# Fitting a nanobody to the helices of a MerR family protein

A helical surface that mixes hydrophobic and charged side chains poses a double problem: a binder must cover the former while leaving the latter access to water or a polar partner. The target here, a MerR HTH family regulatory protein from Bacteroidota, presented such a surface to a nanobody. All structures and binding outcomes below were predicted by computer, not measured.

Target sequence: MDTSKNISVAQCCTYYKIETTFVQSLNDYGLITLTQTEEEYFIDYDQLADLERFVHLHYDMDINLEGIEAITHLLNRVHDLQHEVKQLRRELGHGK

Starting nanobody: EVQLVESGGGLVQAGGSLRLSCVASGITLDDLFLAWYRQPPGNERDWVATIILIAIFYADSVKGRFTVSRDNAKNTLYLQMNSLEPEDTATYYCWDLMRHIWGQGTLVTVSS

Modelled complex:
Amino acid sequence: MDTSKNISVAQCCTYYKIETTFVQSLNDYGLITLTQTEEEYFIDYDQLADLERFVHLHYDMDINLEGIEAITHLLNRVHDLQHEVKQLRRELGHGK
Amino acid sequence: EVQLVESGGGLVQAGGSLRLSCVASGITLDDLFLAWYRQPPGNERDWVATIILIAIFYADSVKGRFTVSRDNAKNTLYLQMNSLEPEDTATYYCWDLMRHIWGQGTLVTVSS
């Protein structure tokens, strides 16, 4: 049994007032990973911050799954580039 | 310790203006995915506005009245609220969606 803390998809959907089909779609896109134990699906606690972001994008901003996937990949790429720029500036002695 | 602290709330007459501040400590707010939310008394949280990079999005209920801006030198996110109505009464929160950090909120009360 995994010793990580988790929450069932059912409890999560009740808490955030979202549809289970949305969570399943996030899993299908690889944005959230679900763990199955017996007859129930679970989300690890360390993914709840990601889930809250996706909930905001979809339910508050009306962005569909394809848009959420694109936004997520682009933000990750920007973050990586920002890290690379900071590293290169440090190596060249420019602002930190 | 990473924290977001909101300020600038208070009592204001309908039609008035307030500017809320969200000051970050322990991190730099030049980052990518920030939001303002509000929670009216006895009600659920409502989305107000979101910044993704340079793009800014507003809930329909505040478009044209509220403006988000940033001062990177002060590590601060602002919410300028104009033409306030009693329905804008709420505790206002800032949220860093990439780091999953919420502020503690600042109360805005708009009287008739």
């Amino acid at each position: 049994m995994d010793t990580s803390k988790n929450i069932s998809v059912a409890q999560c959907c009740t808490y955030y007032k979202i549809e289970t089909t949305f969570v399943q779609s996030l899993n299908d896109y690889g944005l959230i990973t679900l763990t199955q134990t017996e007859e129930e699906y679970f989300i690890d606690y360390d993914q709840l911050a990601d889930l809250e972001r996706f909930v905001h994008l979809h339910y508050d901003m009306d962005i569909n799954l394809e848009g959420i996937e694109a936004i997520t990949h682009l933000l990750n790429r920007v973050h990586d580039l920002q890290h690379e720029v900071k590293q290169l500036r440090r190596e060249l002695g420019h602002g930190k | 310790e990473v924290q977001l602290v909101e300020s600038g709330g208070g009592l204001v007459q309908a039609g008035g203006s307030l500017r809320l501040s969200c000051v970050a400590s322990g991190i730099t707010l030049d980052d990518l995915f920030l939001a303002w939310y509000r929670q009216p008394p006895g009600n659920e949280r409502d989305w107000v506005a979101t910044i993704i990079l340079i793009a800014i999005f507003y809930a329909d209920s505040v478009k044209g009245r509220f403006t988000v801006s940033r001062d990177n030198a002060k590590n601060t996110l602002y919410l300028q609220m104009n033409s306030l109505e009693p329905e804008d009464t709420a505790t206002y929160y800032c949220w860093d969606l990439m780091r999953h950090i919420w502020g503690q909120g600042t109360l805005v009360t708009v009287s008739s």

Residues are numbered sequentially along each chain, not by an antibody scheme. Substitutions always refer to the binder, and each candidate was built from and compared with the incumbent, the best design so far.

## The hydrophobic patch and the region around target His56

According to the prediction, L32F, T50R and L53V together made the binder far worse at holding the target. Binder Leu32 in CDR1 and Leu53 in CDR2 had rested against target Leu75 and Val78, while Thr50 in CDR2 had hydrogen-bonded to target His56 and touched Met61. The candidate found no reliable binding position. Arginine may have been too long for the threonine's site, but the substitutions could not be separated.

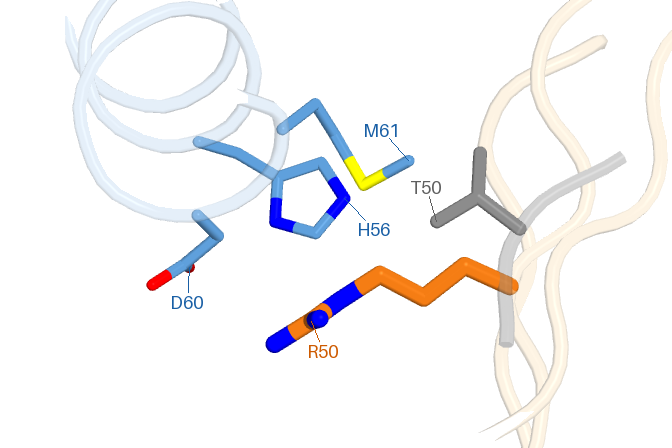
T50R beside target His56, Asp60 and Met61, with the old side chain gray, the new one orange and target residues blue. Each close-up shows one of several predicted models, with close polar atoms joined by dashes; the description keeps to bonds found in a majority of the models.

The predicted effect of L32V, L53W and H100V on binding was detrimental. Binder Val32 lost steady contact with the target, and Trp53 kept target Val78 but not Leu75. In CDR3, Val100 still lay against target Ala49 and Glu52 but could not reproduce the histidine's hydrogen bond to Glu52.

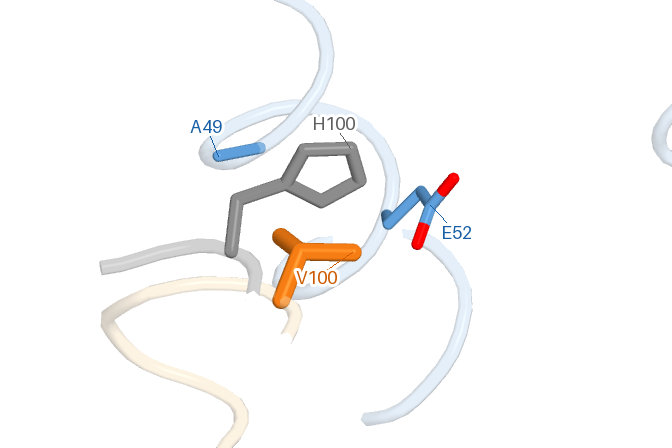
H100V with target Ala49 and Glu52.

Taken together, the CDR1 substitutions T28D, L32A and F33A appeared binding-neutral in the prediction. Binder Ala32 lost its contacts, and Ala33 kept only target Leu75, where phenylalanine had also covered Arg53, His56 and Leu57. However, binder Asp28 formed a salt bridge with target Lys86, and binder Met98 reached target Leu75. Such gains may have offset the lost packing, but the starting design remained the incumbent.

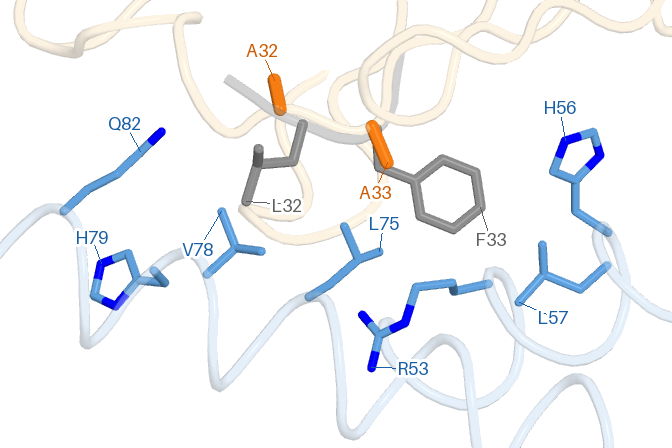
F33A and L32A with target Arg53, His56, Leu57, Leu75 and Val78.

L32V, I52V and F57Q probably impaired binding severely, as modelled. No dependable complex emerged. In CDR2, binder Ile52 had only grazed target Leu57, Met61 and Leu75, and valine offered still less reach. Glutamine put a polar amide where binder Phe57 had covered target Met61, plausibly a poor match for that nonpolar side chain.

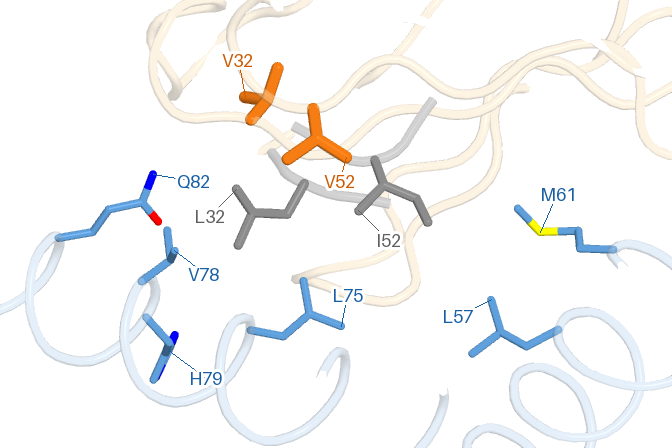
L32V and I52V with target Leu57, Met61, Leu75 and Val78.

The interaction made by the L32S, F33A and L53F variant was predicted to lose strength against the incumbent. Binder Ser32 and Phe53 held no steady contacts, and Ala33 merely brushed target Leu75. Binder Met98 again reached that leucine, but apparently could not make up for leaving the patch so thinly covered.

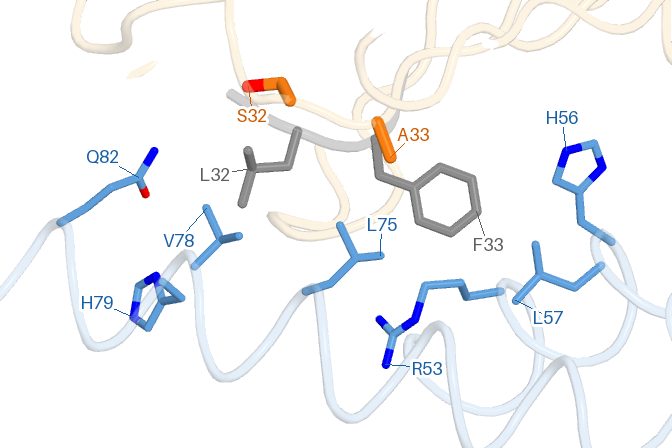
F33A and L32S with target Arg53, His56, Leu57, Leu75 and Val78.

With D31E, L32G and I52P, the binder's engagement with the target was expected to be greatly impaired. Binder Glu31 only skimmed target Gln82, Gly32 had no side chain to pack, and Pro52 scarcely met target Met61. The binder shifted, pulling its Phe33 off target Arg53 and His56 and its Trp47 off Met61. Flexible glycine and rigid proline may have reshaped the loops.

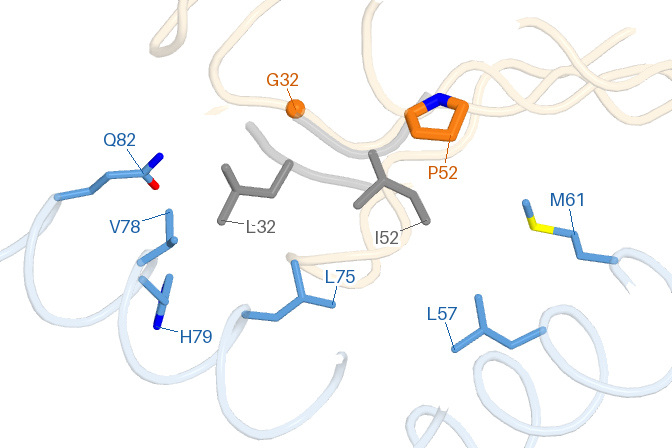
L32G and I52P with target Leu57, Met61, Leu75 and Val78.

According to the prediction, T50K alone made the binder far worse at holding the target. The complex could no longer be placed with confidence. Threonine had supplied a compact hydrogen-bonding group beside target His56 and Met61. Together with the earlier arginine, this suggested that a long, positive side chain did not fit there, even with target Asp60 nearby.

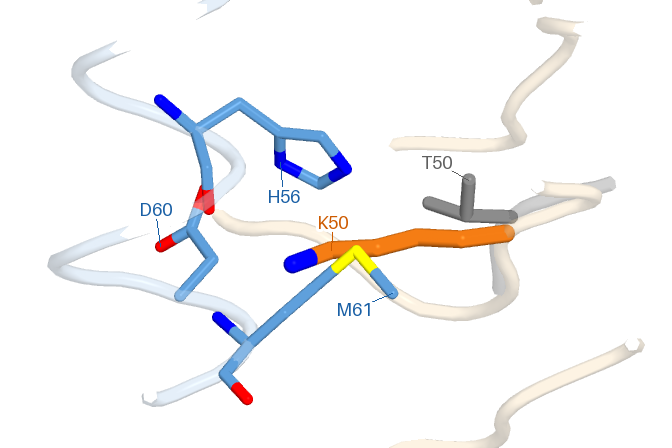
T50K, laid onto the earlier design's pose, with target His56, Asp60 and Met61.

The computed effect of L32K, F57L and H100E on binding was strongly detrimental. Again no credible arrangement emerged. Binder Lys32 brought charge to a hydrophobic contact, Leu57 removed the ring from target Met61, and Glu100 put an acid where histidine had bonded to target Glu52. Any of these could have contributed.

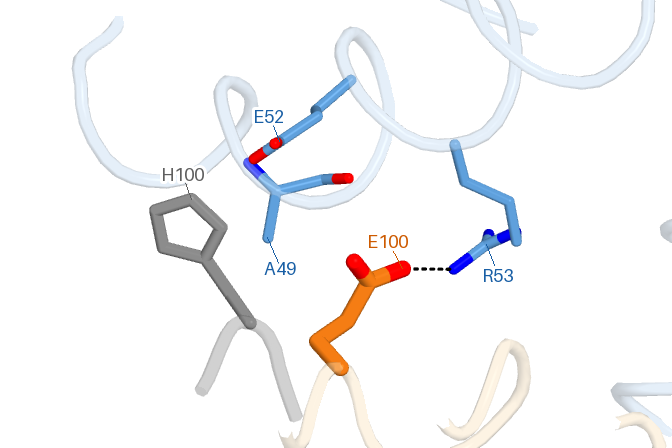
H100E with target Ala49, Glu52 and Arg53.

## CDR3 and the neighboring loops

Taken together, T28S, I52L and L97A appeared to favor binding in the prediction. Binder Leu52 packed against target Ile71 and Leu75, suggesting that moving the side chain's branch outward improved its reach. Ser28 only brushed target Lys86. Ala97 gave up target His56 but kept the hydrogen bond to target Arg53, which came from the backbone. Binder Trp95, Met98 and Trp102 gained packing on target Arg53, Leu75 and Glu52, respectively, although binder Leu32 left Leu75. All three substitutions passed into the new incumbent.

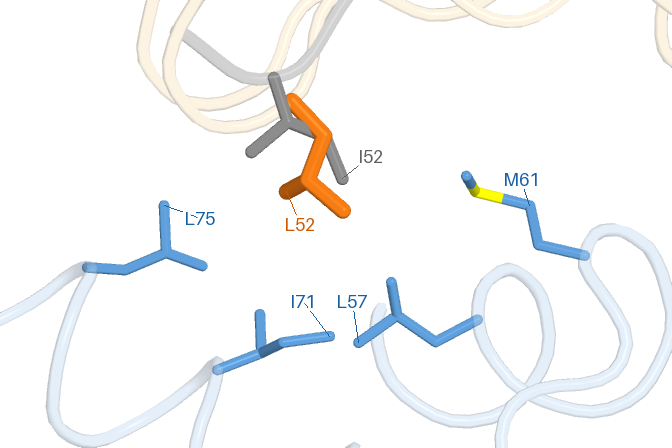
I52L with target Leu57, Met61, Ile71 and Leu75.

D31F, L53F and M98I probably made no difference to modelled binding. Binder Phe31, like the aspartate before it, had no steady partner, and Phe53 took over the leucine's contact with target Leu75. Ile98 only grazed that residue, and binder Phe33 and Leu52 lost it. The contacts did not explain why these losses were tolerated. The incumbent was retained.

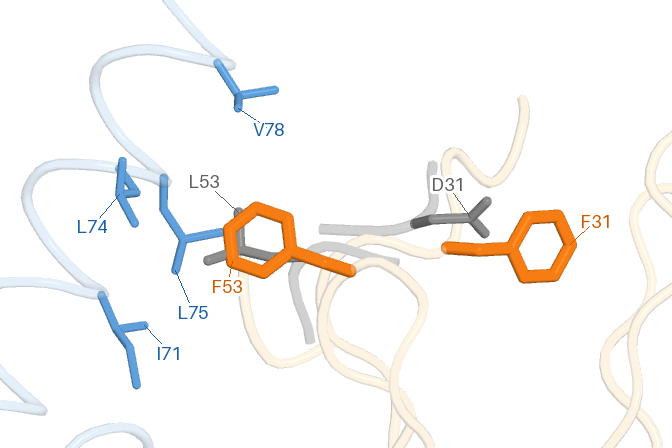
L53F and D31F with target Ile71, Leu74, Leu75 and Val78.

The interaction made by the L32F, A97F and M98L variant was predicted to lose much strength against the incumbent. Binder Phe32 abandoned the leucine's contacts with target Val78, His79 and Gln82, and Leu98 hardly reached target Leu75. Phe97 kept the backbone bond, but binder Phe33 came away from target Arg53, His56 and Leu57. The added rings may have crowded the loops, outweighing a new hydrogen bond from binder Asp31 to target Gln82.

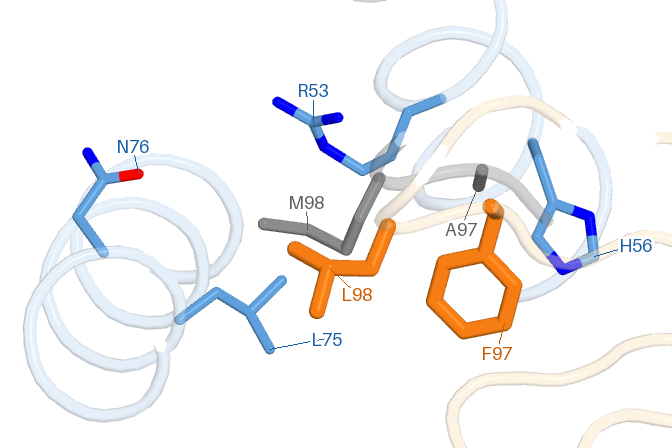
A97F and M98L with target Arg53, His56, Leu75 and Asn76.

With F33A, M98Y and H100G, the binder's engagement with the target was expected to be enhanced. Where methionine had packed on target Leu75, binder Tyr98 also covered His79, hydrogen-bonded to Asn76 and made a backbone bond to Arg53. Ala33 lost the phenylalanine's contacts and Gly100 lost the bond to target Glu52, but binder Leu32 and Leu53 regained target Leu75 and Val78, respectively. Removing one ring may have made room for the other. This candidate became the incumbent, carrying all three substitutions.

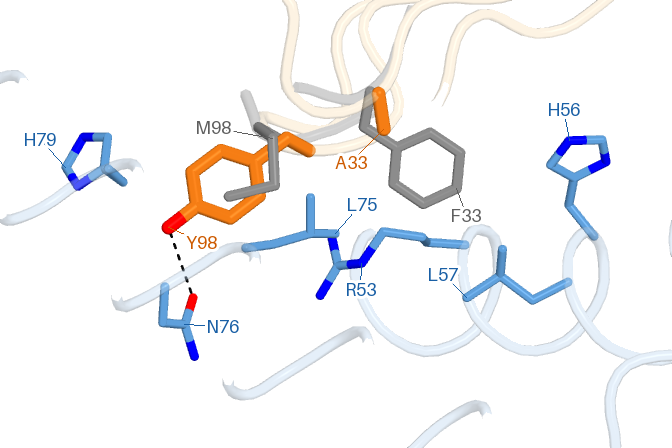
M98Y and F33A with target Arg53, His56, Leu57, Leu75, Asn76 and His79.

According to the prediction, Y98I made the binder far worse at holding the target. The backbone bond to target Arg53 survived, but the contacts with Leu75, Asn76 and His79 vanished, and binder Leu32 lost its packing too. This isolated the tyrosine's importance in the incumbent. Isoleucine had been tolerated while binder Phe33 was present, so the need for a ring here may have depended on its neighbors.

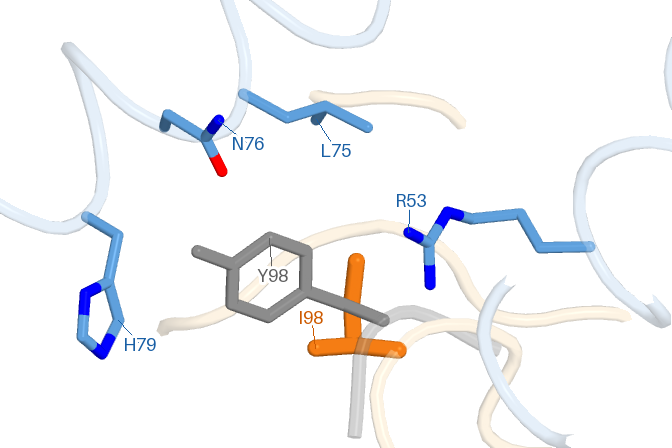
Y98I with target Arg53, Leu75, Asn76 and His79.

The predicted effect of W95T on binding was strongly detrimental. Binder Trp95, at the base of CDR3, had spread across target Glu52, Arg53 and His56, and without it no convincing complex formed. Threonine was presumably too small to replace that broad, flat surface.

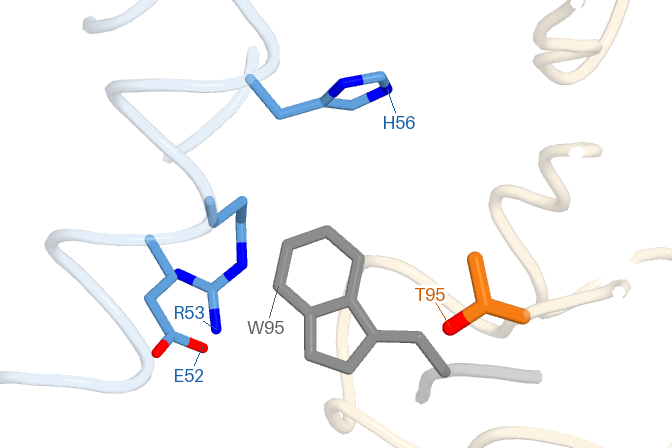
W95T with target Glu52, Arg53 and His56.

Taken together, D30Y, F57M and W95R appeared to disfavor binding heavily in the prediction. The binder's position was again unresolved. Its Asp30 had only skimmed target Gln82, whereas Phe57 had covered target Met61. Arginine at binder position 95 could in principle pair with target Glu52, but would also face Arg53. Loss of the tryptophan was a likely cause, although the other substitutions could not be excluded.

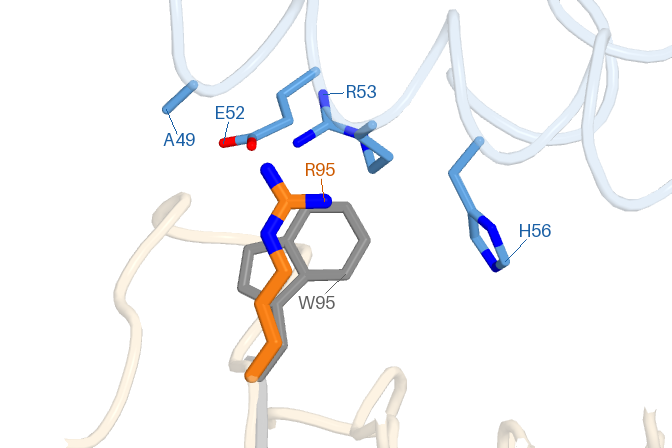
W95R, laid onto the earlier design's pose, with target Ala49, Glu52, Arg53 and His56.

## The rim of the interface

R99E probably made no difference to modelled binding. Binder Arg99 in CDR3 had no steady partner, and glutamate only brushed target His79. The position presumably faced mostly water, where either charge was acceptable. The substitution was not kept.

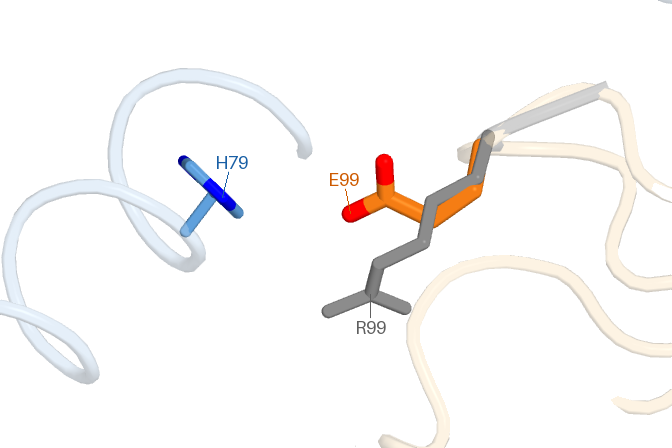
R99E with target His79.

The interaction made by the L32Y variant was predicted to lose much strength against the incumbent. Binder Leu32 had nestled against target Leu75, Val78 and His79. Tyrosine kept Val78 and hydrogen-bonded to Gln82, but left Leu75 and His79. A polar bond at the rim was apparently poor compensation for the leucine's fit.

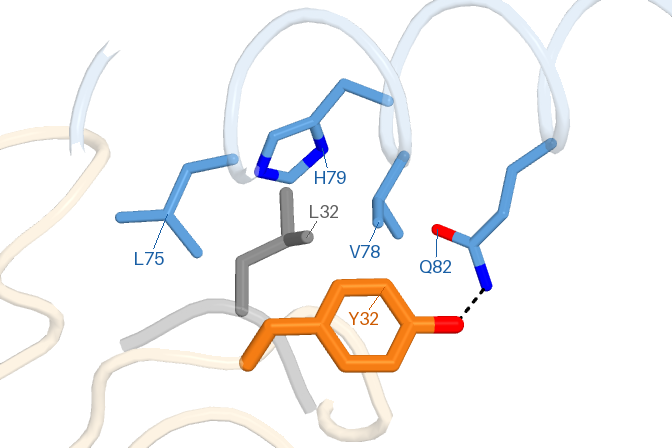
L32Y with target Leu75, Val78, His79 and Gln82.

With I54G, the binder's engagement with the target was expected to be enhanced. Neither isoleucine nor glycine at this CDR2 position held a steady contact, but neighboring binder Leu53 gained packing on target Leu74. The effect was probably indirect, with glycine letting the loop settle differently. The substitution was kept.

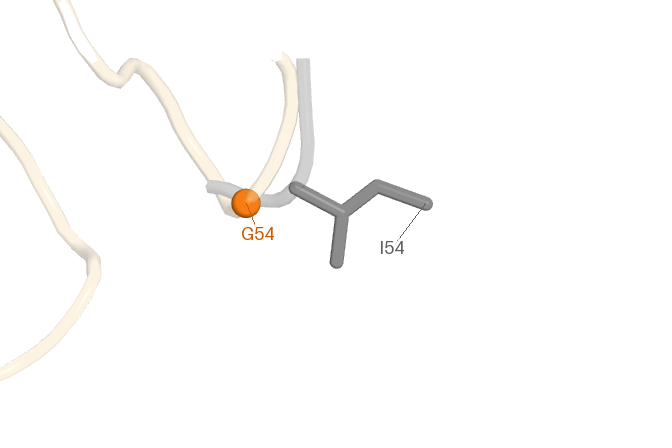
I54G, with no target residue close enough to be drawn.

## The assembled interface

This last candidate was the overall best, combining T28S, F33A, I52L, I54G, L97A, M98Y and H100G. It had a confidently modelled interface and was predicted to bind far better than the starting design.

Final nanobody: EVQLVESGGGLVQAGGSLRLSCVASGISLDDLALAWYRQPPGNERDWVATILLGAIFYADSVKGRFTVSRDNAKNTLYLQMNSLEPEDTATYYCWDAYRGIWGQGTLVTVSS

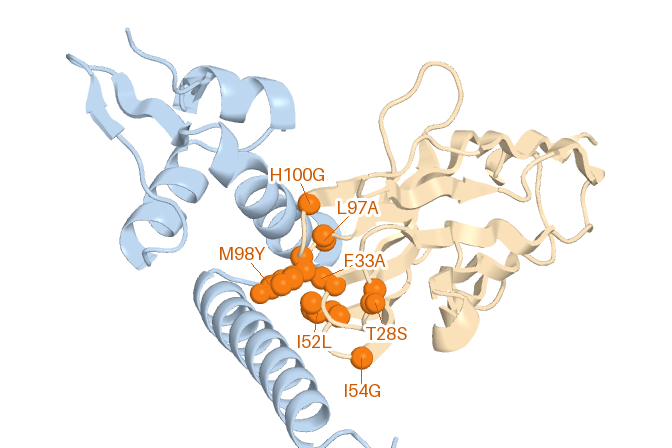
The final complex, with the target pale blue, the binder pale orange and side chains that differ from the start as orange spheres.

## What the target asked of a binder

The predictions favored leucines at binder positions 32, 52 and 53, covering the hydrophobic patch around target Ile71, Leu74, Leu75 and Val78, with glycine at 54. They favored broad aromatic side chains in CDR3: Trp95 across target Glu52, Arg53 and His56, and Tyr98 combining packing on Leu75 and His79 with a hydrogen bond to Asn76. Small residues sufficed at binder positions 33, 97 and 100 alongside that tyrosine, and the backbones of 97 and 98 bonded to target Arg53.

Around target His56, Asp60 and Met61, the favored design kept compact, polar Thr50 and the binder aromatics Tyr37, Trp47 and Phe57, although Phe57 was never changed alone. Binder Glu44 and Arg45 formed salt bridges with target Lys17 and Glu52, and binder Trp102 hydrogen-bonded to Glu52; these framework positions were not varied.

The predictions argued against long, positive side chains at binder position 50, aromatic rings at 32, and giving up Trp95 or, in the final setting, Tyr98.